# Side-chain substitutions in a minibinder against YoeB

The target is the bacterial endoribonuclease YoeB.

Target sequence: MYSIFYDKKALKDIPKLKASKLDSKTKALIDILRENPYQSPPPYEKLQGDLQGAYSRRINIQHRLVYEVIEDIQTVKIISMWSHYEF

Starting binder sequence: MEEYRRIYSKLTKEQSIKLFEKDMIKLNVSEKEIKTLIMELEFIAPQDMTYVILTLFEFVFEEIEFRKANGLQ

Here is the predicted structure of the unmutated complex.
Amino acid sequence: MYSIFYDKKALKDIPKLKASKLDSKTKALIDILRENPYQSPPPYEKLQGDLQGAYSRRINIQHRLVYEVIEDIQTVKIISMWSHYEF
Amino acid sequence: MEEYRRIYSKLTKEQSIKLFEKDMIKLNVSEKEIKTLIMELEFIAPQDMTYVILTLFEFVFEEIEFRKANGLQ
């Protein structure tokens, strides 16, 4: 079981999640991360250019849950809950 | 901050939110900002509540010190 730590940016995403009615889906993904951040399904991507092993899971078509896994202290650091990719 | 940790670590999530609201009112945080902070806490799982609450206190104290130092309020 992993500890969950929220970055300041991630806490500021919460009002947006609630206004968009994405908060329940996001909570469910975080519960999965607490148990096993590598659980698949649901699928995740390993982001490039990050030596800390940053990962992304889809919340909906536009938004991603972005997090790091810090294995030494069994902690998942939530970086963002409102990120999306654009072309 | 250690006193806040001792107090909040003994509370349920619901109790923590009610006390946090009272504490923000005492610190003269605006009603709009208090509602936002409560919305953020409602998202947080019970086991993470104390840590997040302490984090929010640090942000609020930093804001108060910034305004005081700059004569804004």
């Amino acid at each position: 079981m992993y500890s969950i730590f929220y970055d300041k940016k991630a806490l500021k995403d919460i009002p947006k999640l609630k206004a968009s009615k994405l908060d329940s889906k996001t909570k469910a993904l975080i519960d999965i991360l607490r148990e096993n951040p590598y659980q698949s399904p649901p699928p995740y991507e390993k982001l490039q250019g990050d030596l800390q092993g940053a990962y992304s899971r889809r919340i909906n078509i536009q938004h991603r849950l972005v997090y790091e896994v810090i294995e030494d202290i069994q902690t998942v650091k939530i970086i963002s809950m409102w990120s999306h990719y654009e072309f | 901050m250690e006193e806040y940790r001792r107090i909040y670590s003994k509370l349920t999530k619901e109790q923590s939110i009610k006390l946090f609201e009272k504490d923000m009112i005492k610190l003269n945080v605006s009603e709009k900002e208090i509602k936002t902070l409560i919305m953020e806490l409602e998202f947080i799982a019970p086991q993470d509540m104390t840590y997040v609450i302490l984090t929010l206190f640090e942000f609020v104290f930093e804001e108060i010190e910034f305004r005081k130092a700059n004569g804004l309020q």

All structures and binding effects described here are computed rather than measured, and the predictions may be mistaken.

## 1. Arginine at position 52

With arginine in place of the binder's Val52, the design is predicted to bind worse than the starting sequence, which remains the current lead. Val52, on the binder's fourth helix, rests against target Leu11. The variant has no reliable modelled position on YoeB, but a long, charged side chain probably suits this small nonpolar contact poorly.

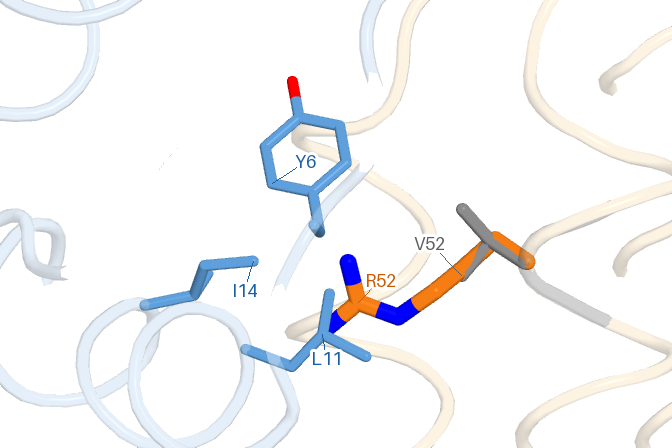
Arginine (orange) in place of Val52 (gray), overlaid on the starting pose, with target Tyr6, Leu11 and Ile14 in blue. Here and below, any dashes link polar atoms that lie close in one sampled model; only those that persist from model to model count as bonds in the text.

## 2. Isoleucine at position 55

Isoleucine in place of Thr55 gives a design predicted to bind worse than the current lead. Thr55, also on the fourth helix, only grazes target Leu11. A larger hydrophobic group might seem a way to close the gap, but the variant cannot be placed with confidence, and the contacts leave the loss unexplained.

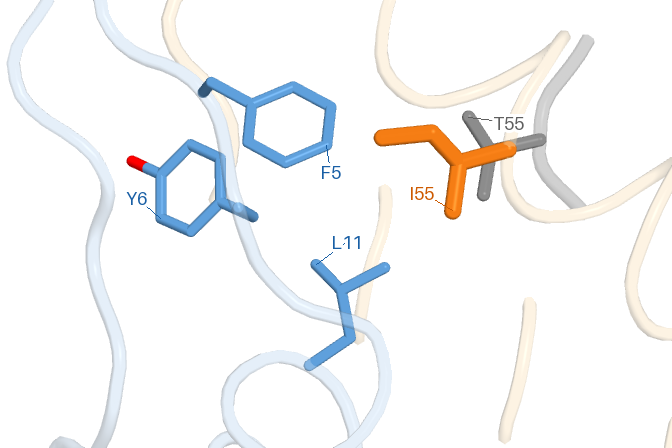
Isoleucine in place of Thr55, with target Phe5, Tyr6 and Leu11.

## 3. Arginine at position 48

This design has arginine in place of Asp48 and is predicted to bind far worse. In the current lead, Asp48 reaches from the fourth helix to form a salt bridge with target Arg34. No dependable complex emerges for the variant. Reversing the charge presumably removes that attraction and brings like charges together.

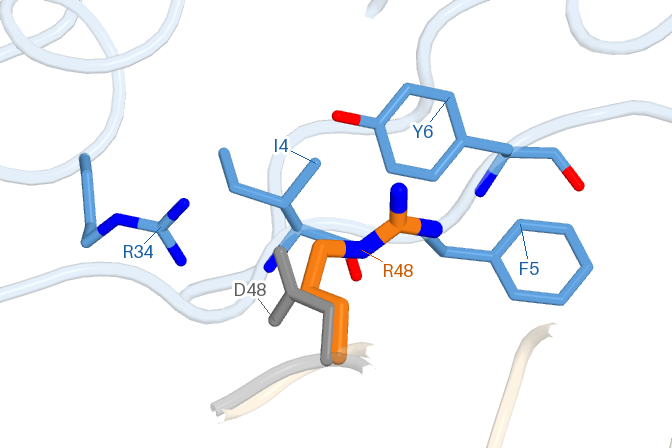
Arginine in place of Asp48, overlaid on the lead's pose, with target Ile4, Phe5, Tyr6 and Arg34.

## 4. Asparagine at position 43

Carrying asparagine in place of Phe43, the binder is predicted to bind far worse. Phe43, on its third helix, nestles among target Tyr6, Ile14, Leu17, Asp23, Thr26, Lys27, Ile30 and Met81, a pocket with much nonpolar lining. The variant's placement is uncertain, but a small polar amide is unlikely to fill the space as the ring does.

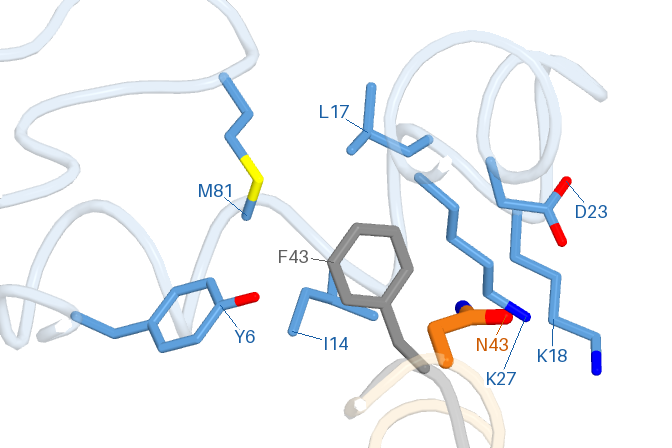
Asparagine in place of Phe43, overlaid on the lead's pose, with target residues including Tyr6, Ile14, Leu17 and Met81.

## 5. Aspartate at 40 and tyrosine at 56

Aspartate in place of Glu40 and tyrosine in place of Leu56 together yield a design predicted to bind worse. Glu40, on the third helix, lies against target Ile14 and Pro15, while Leu56, on the fourth, just brushes target Leu11. The new contacts cannot be assigned reliably. Shorter reach at 40, extra bulk at 56, or both could be responsible, and neither substitution is kept.

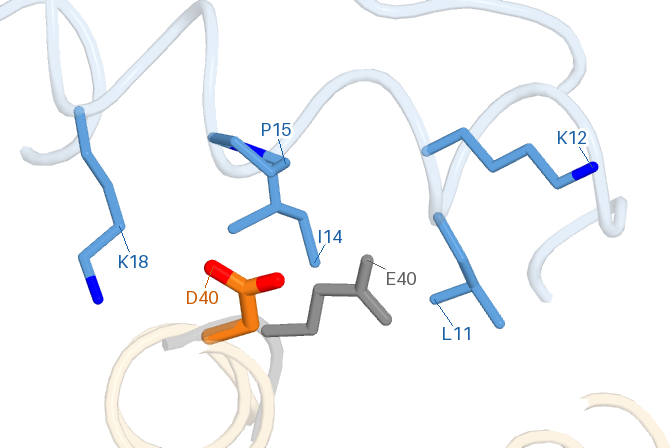
Aspartate in place of Glu40, with target residues including Leu11, Ile14 and Pro15.

## 6. Glutamine at position 59

With glutamine in place of Phe59, the design is predicted to bind far better and becomes the current lead. From the fourth helix, both side chains pack against target Lys8. A flexible, polar glutamine may be a more suitable neighbour for the charged lysine than a bulky, rigid ring. Elsewhere, binder Val52 gains contact with target Tyr6, which may also contribute.

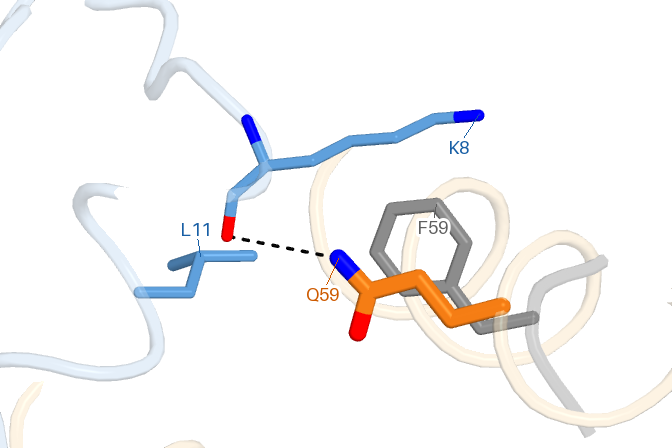
Glutamine in place of Phe59, with target Lys8 and Leu11.

## 7. Leucine at 47 and methionine at 48

A design combining leucine in place of Gln47 with methionine in place of Asp48 is predicted to bind far worse than the current lead. Both original residues engage target Arg34, Gln47 through packing and Asp48 through its salt bridge. The variant finds no convincing position on the target. Nonpolar replacements cannot balance the arginine's charge, a likely cause, though their separate effects are unresolved.

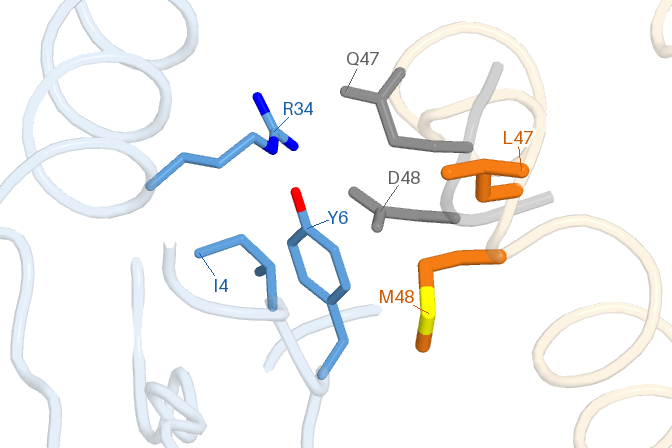
Leucine in place of Gln47 and methionine in place of Asp48, with target Ile4, Tyr6 and Arg34.

## 8. Isoleucine at position 40

With isoleucine in place of Glu40, the design is predicted to bind about as well as the current lead, which stands. Here Glu40 contacts target Ile14, whereas isoleucine also reaches Leu11 and Pro15. However, binder Val52 loses target Tyr6, and target Lys8 loses both its packing with binder Gln59 and a salt bridge with binder Glu62. The local gain appears to be offset elsewhere.

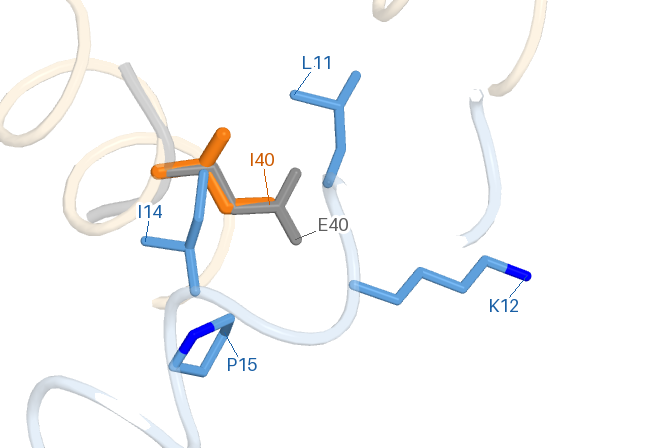
Isoleucine in place of Glu40, with target Leu11, Lys12, Ile14 and Pro15.

## 9. Isoleucine at position 43

Isoleucine in place of Phe43 produces a design predicted to bind far worse. The ring's broad contact with the target pocket around Ile14, Leu17 and Ile30 gives way to an ill-defined complex. Hydrophobicity alone seems insufficient here, since a shorter, branched side chain probably cannot reproduce the reach and flat shape of phenylalanine.

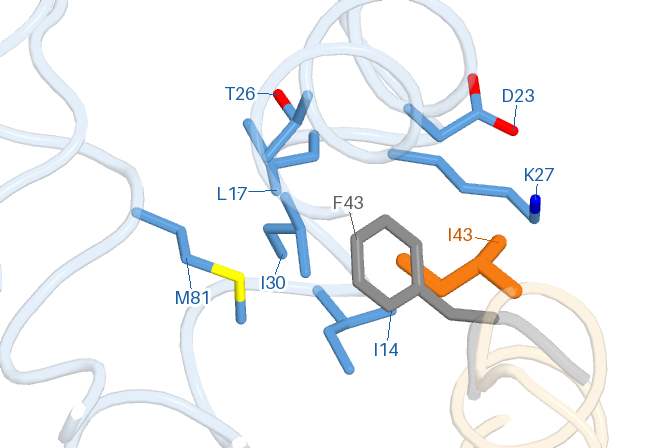
Isoleucine in place of Phe43, with target residues including Ile14, Leu17, Ile30 and Met81.

## 10. Serine at 45 and methionine at 48

The binder with serine in place of Ala45 and methionine in place of Asp48 is predicted to bind far worse. Ala45, in the loop between the third and fourth helices, makes only glancing contact with target Arg34, the partner of Asp48. No trustworthy arrangement is obtained. The missing salt bridge is the likelier cause, although an effect of serine cannot be excluded.

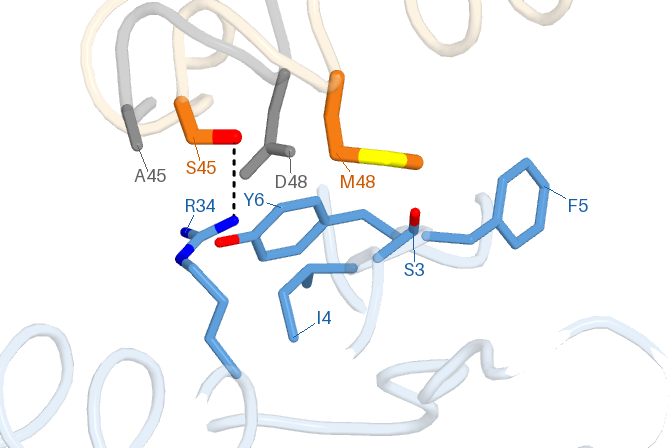
Serine in place of Ala45 and methionine in place of Asp48, with target residues including Ile4, Tyr6 and Arg34.

## 11. Lysine at position 65

Lysine in place of Glu65 leaves predicted binding essentially unchanged, and the substitution is not carried forward. Neither side chain at this fourth-helix position makes a lasting contact with the target. Charge reversal is probably tolerated because, unlike Asp48, this residue has no partner across the interface.

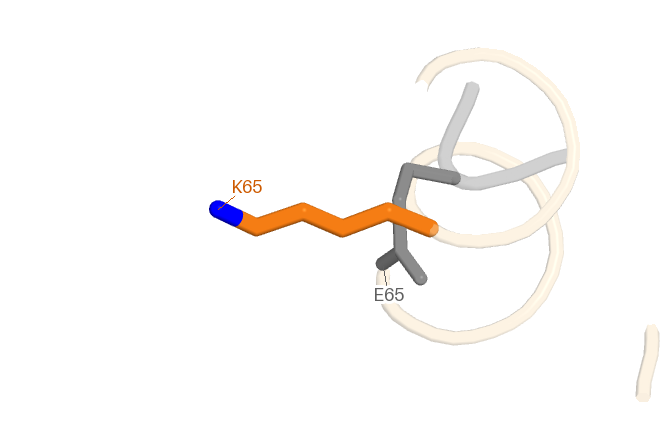
Lysine in place of Glu65, with no target residue near enough to be drawn.

## 12. Leucine at position 48

With leucine in place of Asp48, the design is predicted to bind far worse. Leucine branches at the same carbon as aspartate but lacks the carboxylate that pairs with target Arg34. Although its contacts remain undetermined, the result suggests that losing the acidic group is costly even when no opposing charge is introduced.

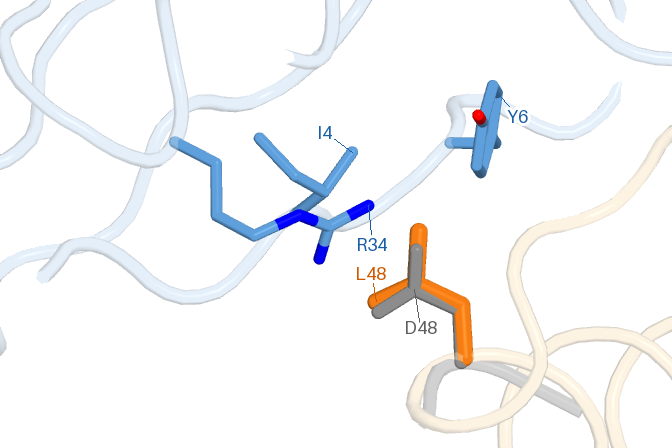
Leucine in place of Asp48, overlaid on the lead's pose, with target Ile4, Tyr6 and Arg34.

## 13. Threonine at position 52

Threonine in place of Val52 gives a design predicted to bind better, so the current lead now carries Thr52 and Gln59. Valine touches target Tyr6 and Leu11, while the similarly shaped threonine keeps only Leu11. Binder Asp48 gains packing against target Ile4, and binder Gln59 eases away from target Lys8. Given the result with arginine, compactness seems to matter at 52, but the contacts do not clearly explain the advantage of a hydroxyl.

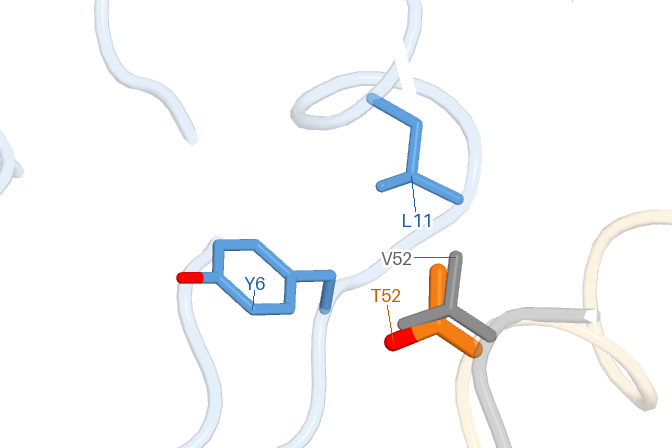
Threonine in place of Val52, with target Tyr6 and Leu11.

## 14. Glutamine at 40 and alanine at 43

This design places glutamine in place of Glu40 and alanine in place of Phe43, and it is predicted to bind far worse. Gln40 retains contact with target Leu11 and Ile14, loses Pro15 and adds a hydrogen bond to the Leu11 backbone. Of the whole target pocket, Ala43 reaches only Ile14. The emptied pocket probably dominates, in keeping with the other substitutions at 43, though neither change is tested alone.

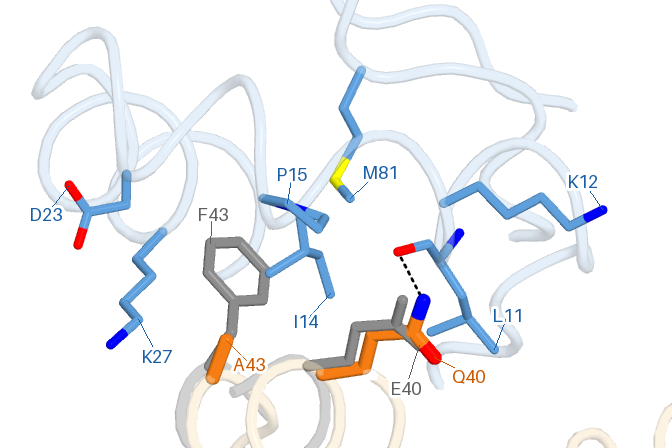
Glutamine in place of Glu40 and alanine in place of Phe43, with target residues including Leu11, Ile14, Pro15 and Met81.

## 15. Tyrosine at position 43

With tyrosine in place of Phe43, the binder is predicted to bind far worse. Tyrosine still meets target Ile14, Asp23, Lys27 and Met81, and forms hydrogen bonds to the backbone of Asp23 and Lys27, but it gives up Tyr6, Leu17, Thr26 and Ile30. Binder Glu40 also loses target Pro15, and binder Thr55 loses target Leu11. Accommodating the hydroxyl apparently shifts the ring, at a cost in packing that the hydrogen bonds do not repay.

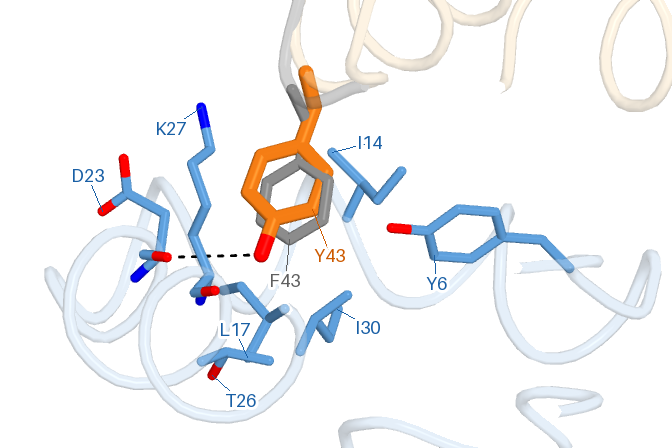
Tyrosine in place of Phe43, with target residues including Ile14, Leu17, Asp23 and Lys27.

## 16. Tryptophan at position 48

Tryptophan in place of Asp48 results in a design predicted to bind far worse. In the current lead, the aspartate both touches target Ile4 and pairs with target Arg34. The variant settles into no clear binding arrangement. Its large, uncharged ring cannot supply the salt bridge and may also crowd the site.

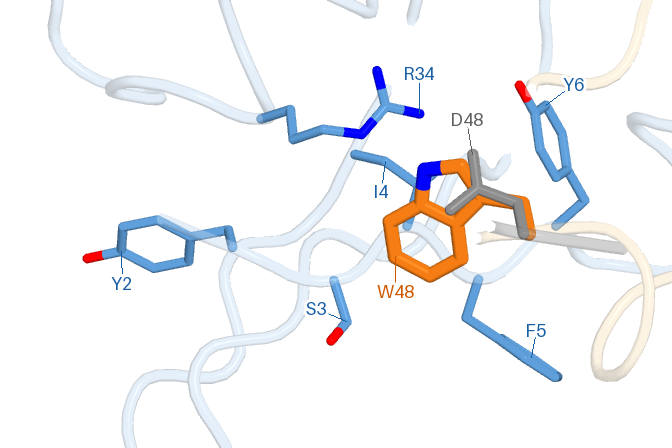
Tryptophan in place of Asp48, overlaid on the lead's pose, with target residues including Ile4, Phe5, Tyr6 and Arg34.

## 17. Glutamine at 51 and methionine at 59

With glutamine in place of Tyr51 and methionine in place of Gln59, the design is predicted to bind better and becomes the current lead. In the preceding lead, Tyr51 on the fourth helix has no persistent target contact, and Gln59 only skims target Lys8 and Lys12. Gln51 now rests against target Phe5, while Met59 packs against both lysines, plausibly along their hydrocarbon stems. Either substitution, or both, may account for the gain.

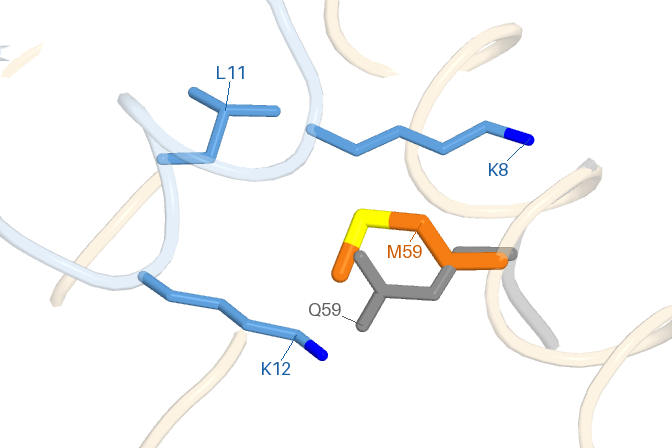
Methionine in place of Gln59, with target Lys8, Leu11 and Lys12.

## The resulting binder

Design 17 is the best overall and is predicted to bind far better than the start, with a confidently modelled interface. It carries glutamine in place of Tyr51, threonine in place of Val52 and methionine in place of Phe59.

Final binder sequence: MEEYRRIYSKLTKEQSIKLFEKDMIKLNVSEKEIKTLIMELEFIAPQDMTQTILTLFEMVFEEIEFRKANGLQ

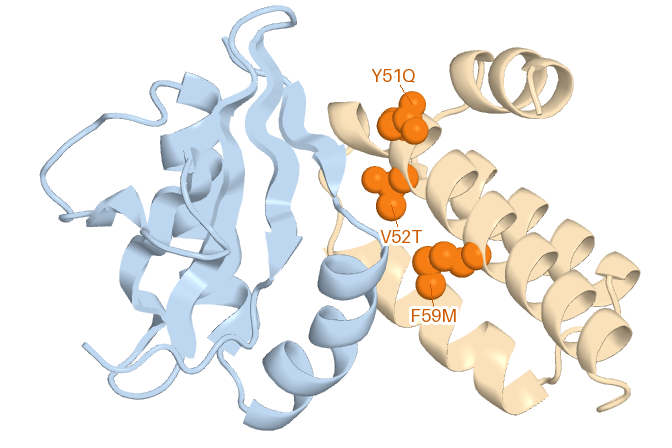
The whole final complex, with YoeB in pale blue, the binder in pale orange and the side chains that differ from the start as orange spheres.

## What YoeB wants from a binder

The predictions favor keeping two binder anchors. Phe43 fills the target pocket around Ile14, Leu17 and Ile30, where smaller side chains and even tyrosine fare far worse. Asp48 pairs with target Arg34, supported by neighbouring Gln47, and positive or hydrophobic replacements for the aspartate are best avoided.

Around these anchors, the predictions favor a compact residue at binder position 52 against target Leu11, with threonine ahead of valine and arginine behind both. At position 59, they favor a flexible, uncharged side chain over phenylalanine beside target Lys8 and Lys12. The best combination tried is Met59 with Gln51, which meets target Phe5.

The final model also has salt bridges from binder Glu42 and Glu62 to target Lys18 and Lys8 respectively, though neither position is varied. Adding bulk near target Leu11 is disfavored at binder position 55, and possibly at 56. Extra hydrophobic contact at position 40 brings no net predicted benefit, so each new contact needs weighing against those it displaces.